Reading binder edits against a bacterial carbonic anhydrase

The binder covers a patch of a bacterial carbonic anhydrase where several strands meet a helix and nearby loops. This surface mixes nonpolar side chains, exposed backbone and charged groups.

Target sequence: MILSCIDSRAPAEIILDTRIGDTFNARIAGNIANEDLIGSLEFACAAAGAKVILVMGHTACGAIKGAIDQVELGHLTGLLAKIKPAVDETQYSGDRSSKNDEFVDAVARTNVRRAIDAIRNGSSVLAPMEKDGKLKIVGAMYHLNGGAVEFLT

The starting design is a helical minibinder of 93 residues: NIMAIYEGVSRKDHRTLNRLLLQSIQAAMGDPKKFLKDLKNKKNKKILIKALKKVPDKKERKKLLKVVKKTKISKKGVIKIGKKVAKFILSSN

Folding the sequences together gives this model.
Amino acid sequence: MILSCIDSRAPAEIILDTRIGDTFNARIAGNIANEDLIGSLEFACAAAGAKVILVMGHTACGAIKGAIDQVELGHLTGLLAKIKPAVDETQYSGDRSSKNDEFVDAVARTNVRRAIDAIRNGSSVLAPMEKDGKLKIVGAMYHLNGGAVEFLT
Amino acid sequence: NIMAIYEGVSRKDHRTLNRLLLQSIQAAMGDPKKFLKDLKNKKNKKILIKALKKVPDKKERKKLLKVVKKTKISKKGVIKIGKKVAKFILSSN
């Protein structure tokens, strides 16, 4: 099961070179885990037998930039509020603006880790499955330049 | 850092490497079918070997190359390969 961003530059099936039927996929701006995304993960893993959740962020993410800039726009405001703690938590001594891709990508990494924590804390189904070794939850960063998937530790 | 292994593989093969890394994790979790199919293809196995030649730590590199090169490409064999590769990519720090 793959949770990734909606960015047209980051389609998970192409990045991971998968075919029809190979993976469950969910996409949301900034690859955050809300209640319905967690429900979709629970379906894929507990009902349909998926054994791996991949939370995949990407470089130069527009949702990360929007969270840094504190953009307000309808329901996007609430979505970006789920990313804001990753902005605040990220230690960075340089330029902390959305124009600095190094900072943007550092926040994106933090946001992947926080999305994994949201899945663990928000699912009484998935958390026991991971603890029992029935499920693996992994994070990654897709690099728009070069096309590498960097698995996070 | 896992990014070093991409330096051993041409950009046209990065998507194949992405697939093989994910399949390694899936095989380690007891779902080896896709990894088995792909590692029976000599081209895919060669891509994985090229990537692993760039693992920075000499001891880790030697161990990973040995398991990929010496293990029979079977259901049980690719689970073994997958566990070693997945351990590397998820704990390589």
């Amino acid at each position: 099961m793959i949770l990734s961003c909606i960015d047209s530059r980051a389609p998970a099936e192409i990045i991971l070179d998968t075919r029809i039927g190979d993976t469950f996929n969910a996409r949301i701006a900034g690859n955050i885990a809300n209640e319905d995304l967690i429900g979709s993960l629970e379906f894929a893993c507990a009902a349909a037998g998926a054994k791996v959740i991949l939370v995949m962020g990407h470089t130069a993410c527009g949702a990360i930039k929007g969270a840094i800039d504190q953009v307000e726009l309808g329901h996007l405001t609430g979505l970006l509020a789920k990313i804001k703690p990753a902005v605040d938590e990220t230690q960075y001594s340089g330029d902390r603006s959305s124009k600095n891709d190094e900072f943007v990508d550092a926040v994106a990494r933090t946001n992947v880790r926080r999305a994994i924590d949201a899945i663990r804390n928000g699912s009484s189904v998935l958390a026991p499955m991971e603890k029992d070794g029935k499920l693996k939850i992994v994070g990654a960063m897709y690099h728009l330049n070069g096309g590498a998937v960097e698995f996070l530790t | 850092n896992i990014m070093a292994i991409y330096e051993g593989v041409s950009r046209k093969d990065h998507r194949t490497l992405n697939r093989l890394l994910l399949q390694s994790i899936q095989a380690a979790m007891g779902d080896p079918k896709k990894f088995l199919k792909d590692l029976k293809n000599k081209k895919n196995k060669k891509i994985l070997i090229k990537a692993l030649k760039k693992v920075p730590d000499k001891k880790e590199r030697k161990k990973l190359l040995k398991v990929v090169k010496k293990t029979k490409i079977s259901k049980k064999g690719v689970i073994k390969i997958g566990k070693k590769v997945a351990k590397f990519i998820l704990s390589s720090n």

Every structure and outcome here is computed, and none is confirmed by experiment. Each round edits the template, meaning the best design so far, and is compared with it. Only edits from a round with a predicted gain carry forward.

Round 1. What happens with Leu22 to Ile and Ile25 to Val, both in binder helix 2?

Prediction: The pair is computed to be unfavorable. Position 22 trades target Leu16 for Phe151, while the shorter Val25 keeps target Val52 but loses Phe151. Binder Lys34 also loses its salt bridge to target Asp22. The new side chains may fill this nonpolar patch less well.

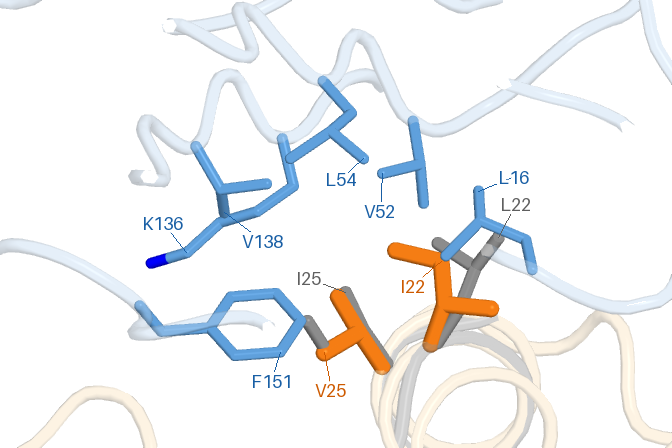
Leu22 to Ile and Ile25 to Val, with old side chains gray, new ones orange and target residues, including Leu16, Val52 and Phe151, blue. Dashes in these pictures mark polar contacts in a single prediction; a bond that most other predictions lack is treated as absent in the text.

Round 2. What follows from Arg19 to Leu in helix 2 and Leu90 to Ile in helix 6?

Prediction: The edits are predicted to be harmless. Leu19 gives up the salt bridge to target Asp17 but lies against Leu16 and Asp17, so nonpolar contact may compensate. Ile90 meets target Val138 as leucine does.

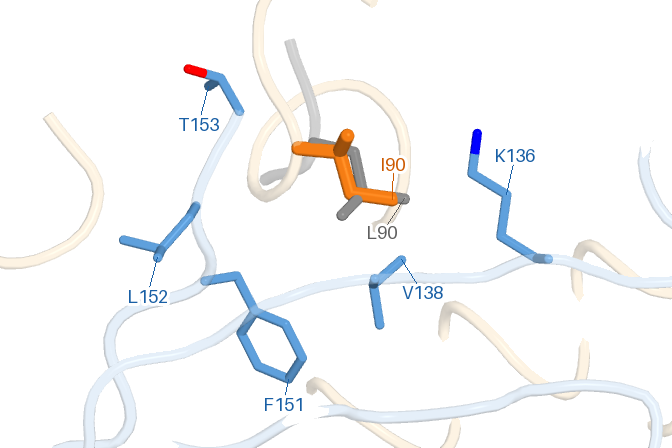
Leu90 to Ile, with target Lys136, Val138 and Phe151.

Round 3. How does the design fare with His14 to Arg and Leu22 to Phe in helix 2?

Prediction: This is a predicted gain, and both edits enter the template. Arg14 keeps the hydrogen bond to the backbone of target Gly146 and adds packing there. The larger Phe22 retains target Leu16 and reaches Leu54, while binder Arg11 gains a hydrogen bond to the backbone of target Leu144. Fuller packing may help, but neither edit is tested alone.

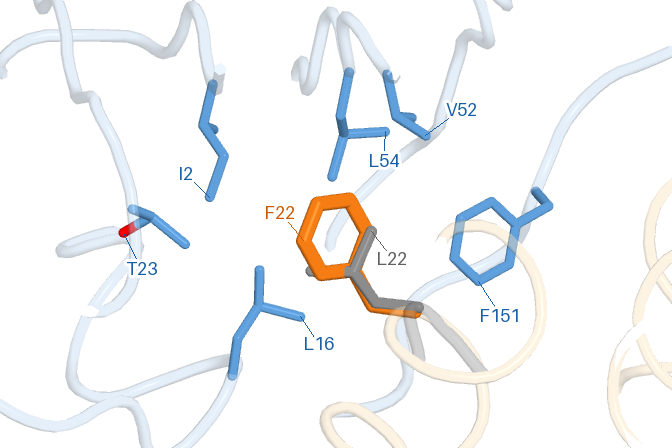
Leu22 to Phe, with target Leu16, Val52 and Leu54.

Round 4. What about Met29 to Arg in helix 2 with Leu90 to Phe?

Prediction: Together they are predicted to be harmful. Arg29 stays on target Val52 and Lys136 but loses Lys134 and Leu135, and Phe90 exchanges target Phe151 for Lys136. Binder Arg11 and Arg14 also lose contacts. A positive charge may be poorly placed among the target's lysines.

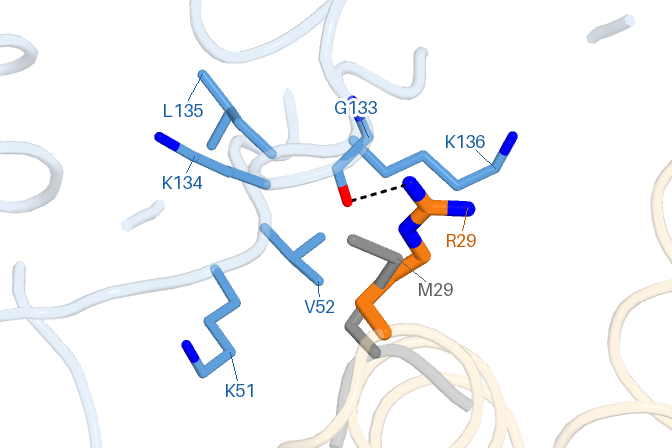
Met29 to Arg, with target Lys134, Leu135 and Lys136.

Round 5. What is the effect of Glu60 to Gln in helix 5 and Ile89 to Leu in helix 6?

Prediction: The computed effect is neutral. Position 60 has no lasting target contact either way, and the similarly nonpolar Leu89 still rests on target Phe151, although binder Leu90 slips off that ring.

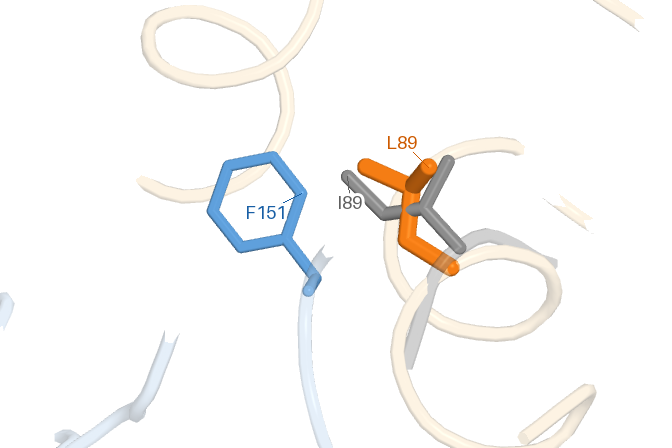
Ile89 to Leu beside target Phe151.

Round 6. What comes of Leu52 to Phe in helix 4 and Asn93 to Pro at the binder's tail?

Prediction: Neither gain nor loss is predicted. Binder position 52 makes no steady target contact before or after. Pro93 lets go of target Thr153, and binder Arg11 and Arg14 shed some contacts with target Leu144 and Gly146, suggesting these are dispensable.

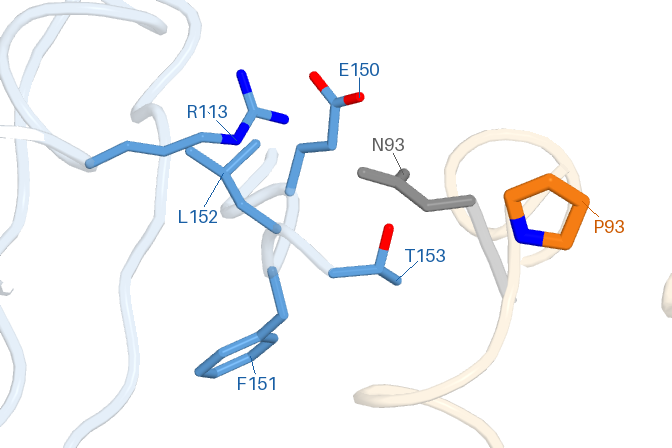
Asn93 to Pro, with target Phe151, Leu152 and Thr153.

Round 7. How do Arg15 to Glu and Leu21 to Phe, both in helix 2, compare with the template?

Prediction: They bring a predicted loss. Arg15 leans on target Ile14, whereas Glu15 puts a negative charge near target Asp17. Position 21 touches target Phe151 either way. Repulsion is a plausible cause, though the bulkier ring may contribute.

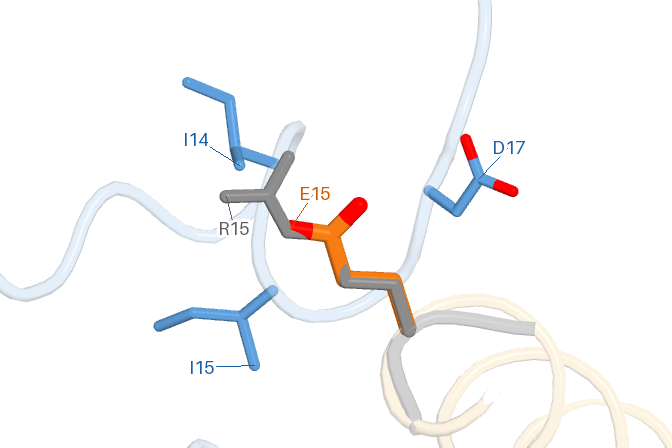
Arg15 to Glu, with target Ile14, Ile15 and Asp17.

Round 8. What if Phe22 to Leu accompanies Asp38 to Phe in helix 3?

Prediction: The combination is predicted to be harmless. Leu22 keeps target Leu16 but loses Leu54, and Phe38 only grazes target Asp17. New contacts, from binder Gln26 to target Val52 and from the binder's Gly30 backbone to target Lys51, may compensate. Phenylalanine thus seems optional at 22, though the template keeps it.

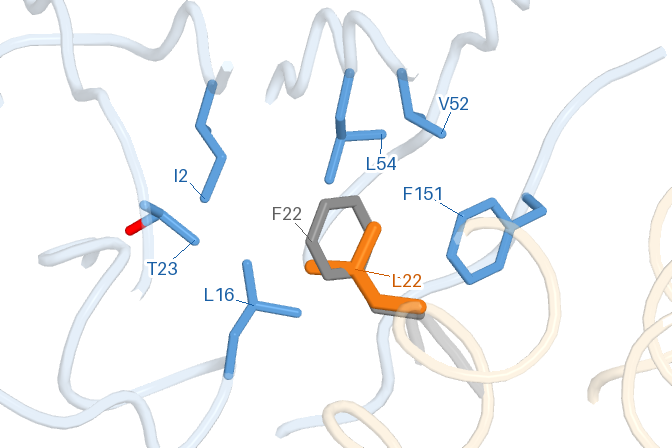
Phe22 to Leu, with target Leu16, Val52 and Leu54.

Round 9. What results from Leu21 to Tyr with Gly30 to Glu in the loop after helix 2?

Prediction: This variant is computed to be unfavorable. Tyr21 still meets target Phe151, and the Glu30 backbone hydrogen bonds to target Lys51, which glycine only brushes. The contacts do not explain the loss.

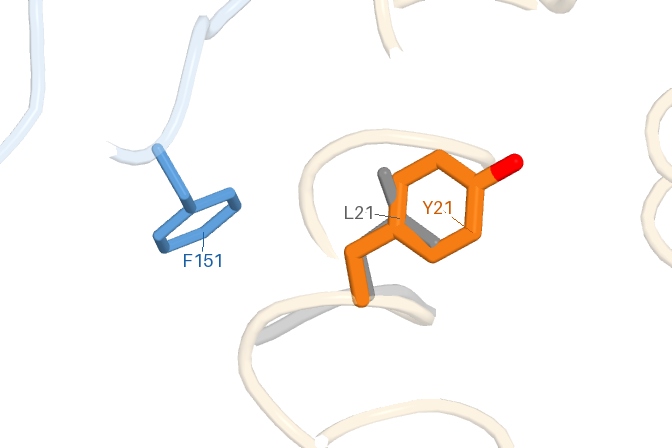
Leu21 to Tyr beside target Phe151.

Round 10. How does the binder respond to Arg19 to Tyr and Asn93 to Arg?

Prediction: The predicted loss is large. Tyr19 lies against target Leu16, Asp17 and Thr18 but lacks arginine's salt bridge and backbone hydrogen bond to Asp17. Arg93 loses target Thr153. Earlier rounds tolerate losing that bridge or the tail contact, so the incoming residues may themselves fit poorly.

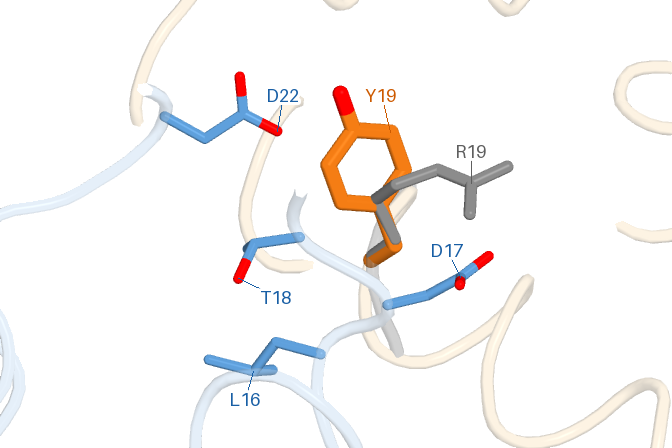
Binder Arg19 to Tyr, with target Leu16, Asp17 and Thr18.

Round 11. What happens with Arg14 to Phe and Asn93 to Pro?

Prediction: The pair is computed to be neutral. Phe14 cannot hydrogen bond to target Gly146 but spreads across Gly146, Gly147 and Ala148, perhaps an even trade. Pro93 scarcely reaches target Thr153.

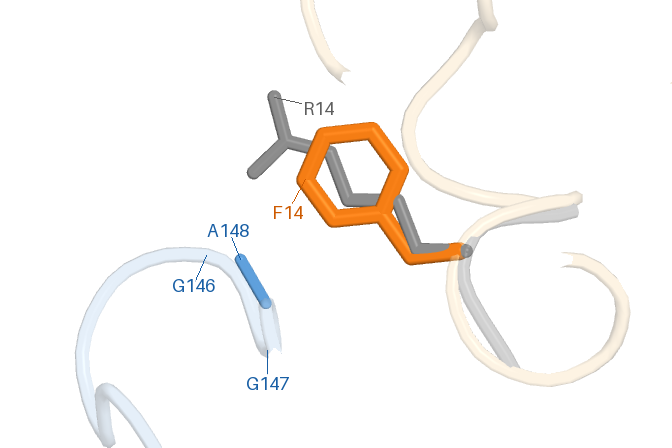
Arg14 to Phe, with target Gly146, Gly147 and Ala148.

Round 12. What about Phe22 to Val with Lys34 to Glu in helix 3?

Prediction: These edits are predicted to be harmful. The small Val22 touches target Leu16 and Phe151 but misses Leu54. Lys34 hydrogen bonds to the backbone of target Asp22, whereas Glu34 sets one negative charge beside another. Thinner packing, repulsion or both could be responsible.

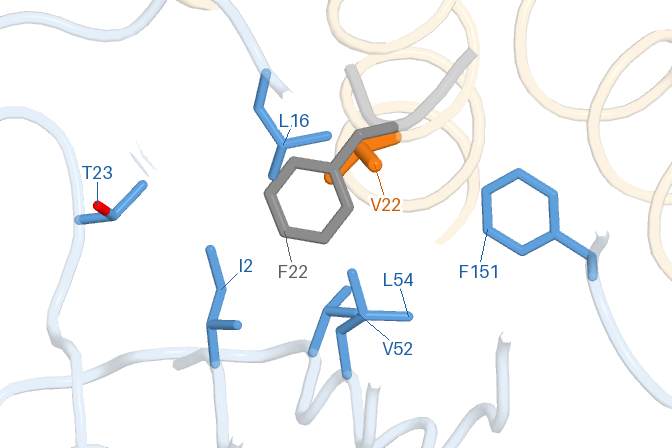
Phe22 to Val, with target Leu16, Leu54 and Phe151.

Round 13. What follows from Ile2 to Asn and Tyr6 to Phe in helix 1?

Prediction: The pair is computed to be favorable and joins the template. Ile2 has no steady target contact at this stage, and Asn2 lightly touches target Glu150 and Phe151. Phe6 stays on target Ala148 but, lacking a hydroxyl, loses the hydrogen bond to the Val149 backbone. Binder Gln26 gains contact with target Val52. These shifts offer no clear explanation.

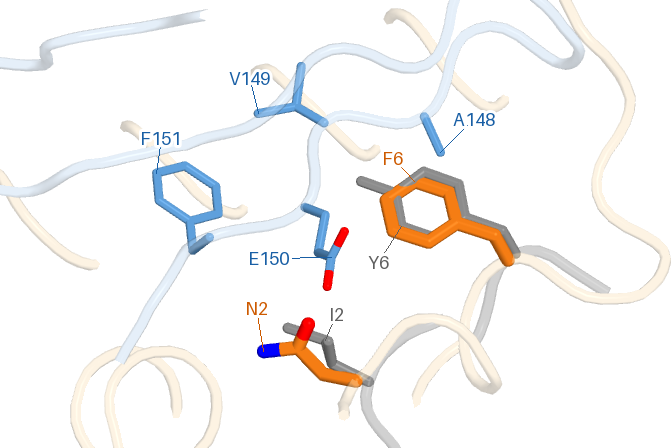
Ile2 to Asn and Tyr6 to Phe, with target Ala148 through Phe151.

Round 14. What is the effect of Asn18 to Met and Ile25 to Lys in helix 2?

Prediction: They are predicted to be very harmful, and the binder can no longer be placed reliably. In the template, Asn18 hydrogen bonds to the backbone of target Ile15, Gly147 and Val149, and Ile25 sits against target Val52 and Phe151. Methionine lacks the amide for those bonds, and lysine would bring charge onto nonpolar surface, so either could disrupt the interface.

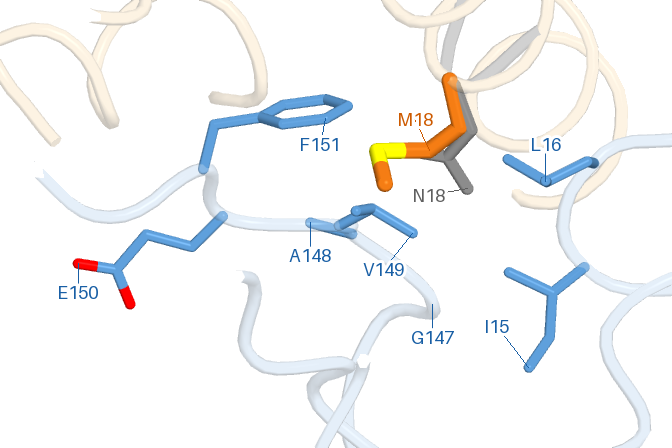
Asn18 to Met, with the variant laid onto the template's pose beside target Ile15, Gly147 and Val149.

Round 15. How does the design fare with Thr16 to Met and Phe22 to Gln in helix 2?

Prediction: A loss is predicted. Position 16 only skims target Asp17 either way. Gln22 makes faint contact where phenylalanine presses on target Leu16, Val52 and Leu54, suggesting that a polar amide suits this patch poorly.

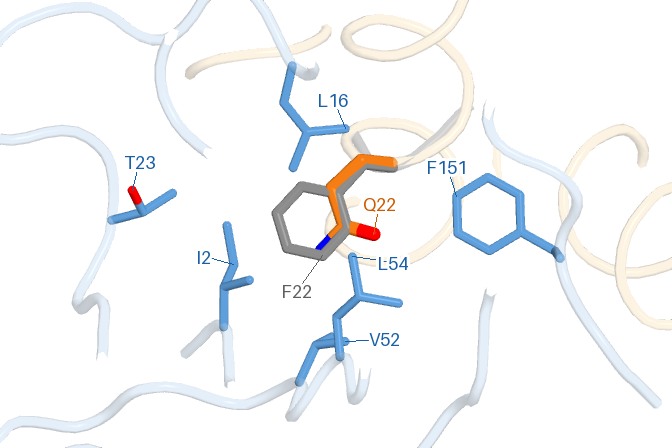
Phe22 to Gln, with target Leu16, Val52 and Leu54.

Round 16. What comes of Phe6 to Tyr with Gln26 to Glu in helix 2?

Prediction: The edits are predicted to be helpful, and both carry forward. Tyr6 restores the hydrogen bond to the backbone of target Val149. Glu26 touches target Val52 as glutamine does, and its charge might suit the target lysines in that region. The restored bond may help, but round 13 gains while losing it, so credit remains uncertain.

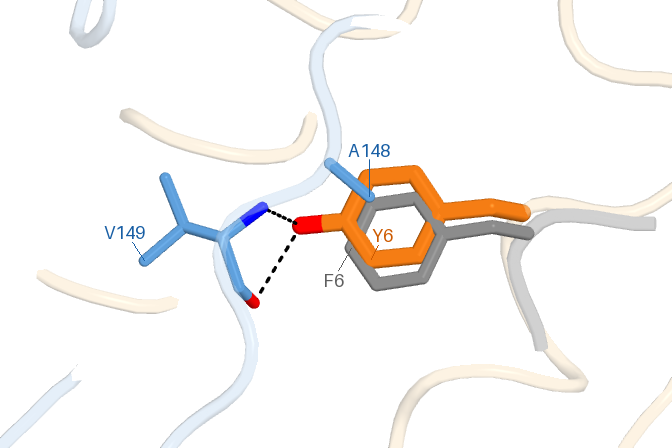
Phe6 to Tyr, with target Ala148 and Val149.

Round 17. What if Met29 to Pro is paired with Lys34 to His?

Prediction: The outcome is computed to be unfavorable. Met29 spans target Lys51, Val52 and Lys134 through Lys136, while Pro29 merely grazes Gly133 and Lys136 and may distort its helix. His34 stays against target Asp22 without the hydrogen bond. A new bond from the binder's Ala28 backbone to target Lys136 apparently cannot compensate.

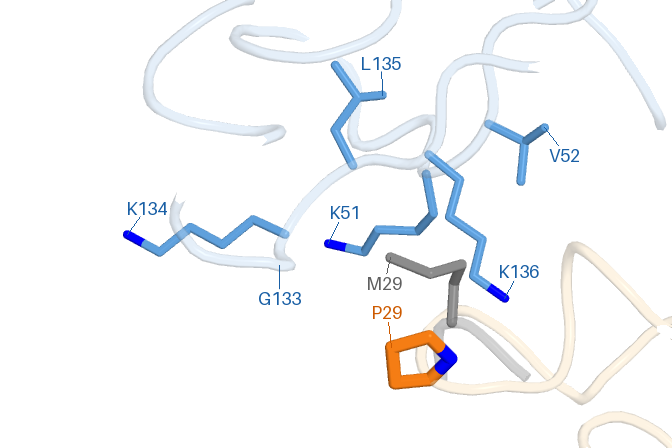
Met29 to Pro, with target Lys51, Val52 and Gly133 through Lys136.

Round 18. What results from Arg11 to Met in helix 2 and Leu90 to Met?

Prediction: They are predicted to be harmless, leaving the template unchanged. Met11 keeps target Gly146, and Met90 keeps target Val138 while trading Phe151 for Lys136. Flexible methionine seems an adequate substitute, even though binder Asn18 loses its bond to target Val149.

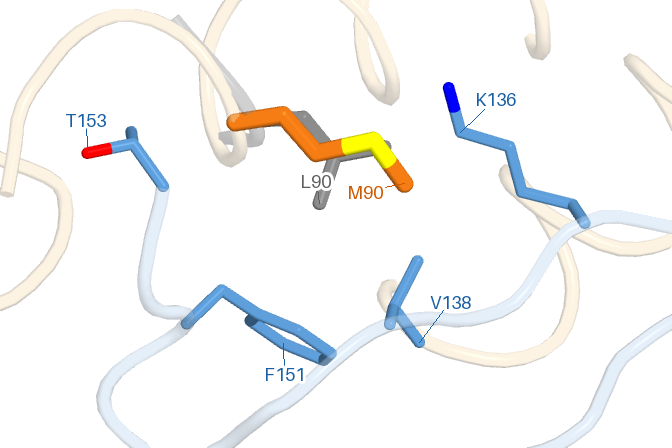
Leu90 to Met, with target Lys136, Val138 and Phe151.

The best design overall comes from round 16 and carries Ile2 to Asn, His14 to Arg, Leu22 to Phe and Gln26 to Glu. Its predicted gain over the start is large. In its confidently modelled interface, Asn2 hydrogen bonds to the backbone of target Val149 and Phe151.

Final sequence: NNMAIYEGVSRKDRRTLNRLLFQSIEAAMGDPKKFLKDLKNKKNKKILIKALKKVPDKKERKKLLKVVKKTKISKKGVIKIGKKVAKFILSSN

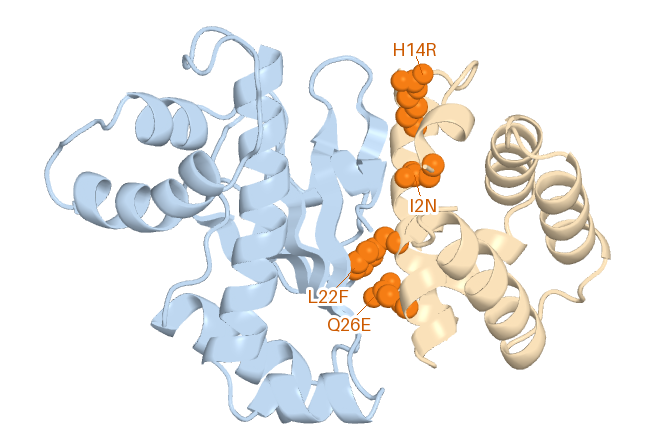
The final complex, with the target pale blue, the binder pale orange and side chains that differ from the start as orange spheres.

The predictions favor an interface carried by binder helix 2, although paired edits leave individual contributions uncertain. They favor Asn18 bonding to the target backbone, and nonpolar Leu21, Phe or Leu at 22, Ile25 and Met29 covering target Leu16, Val52, Leu54, Leu135 and Phe151. Around this core, they favor positive binder residues at 15, 19 and 34 near target Asp17 and Asp22, though leucine is tolerated at 19. The best design also places hydrogen bonding Asn2 and Tyr6 along a target strand and Glu26 against target Val52. Binder positions 11, 14, 89 and 90 accept some variety.

The predictions argue against acids at binder positions 15 and 34, beta-branched or polar residues at 22, aromatic rings at 21, valine at 25, and arginine or proline at 29. The largest predicted losses come from pairing Tyr19 with Arg93 and Met18 with Lys25.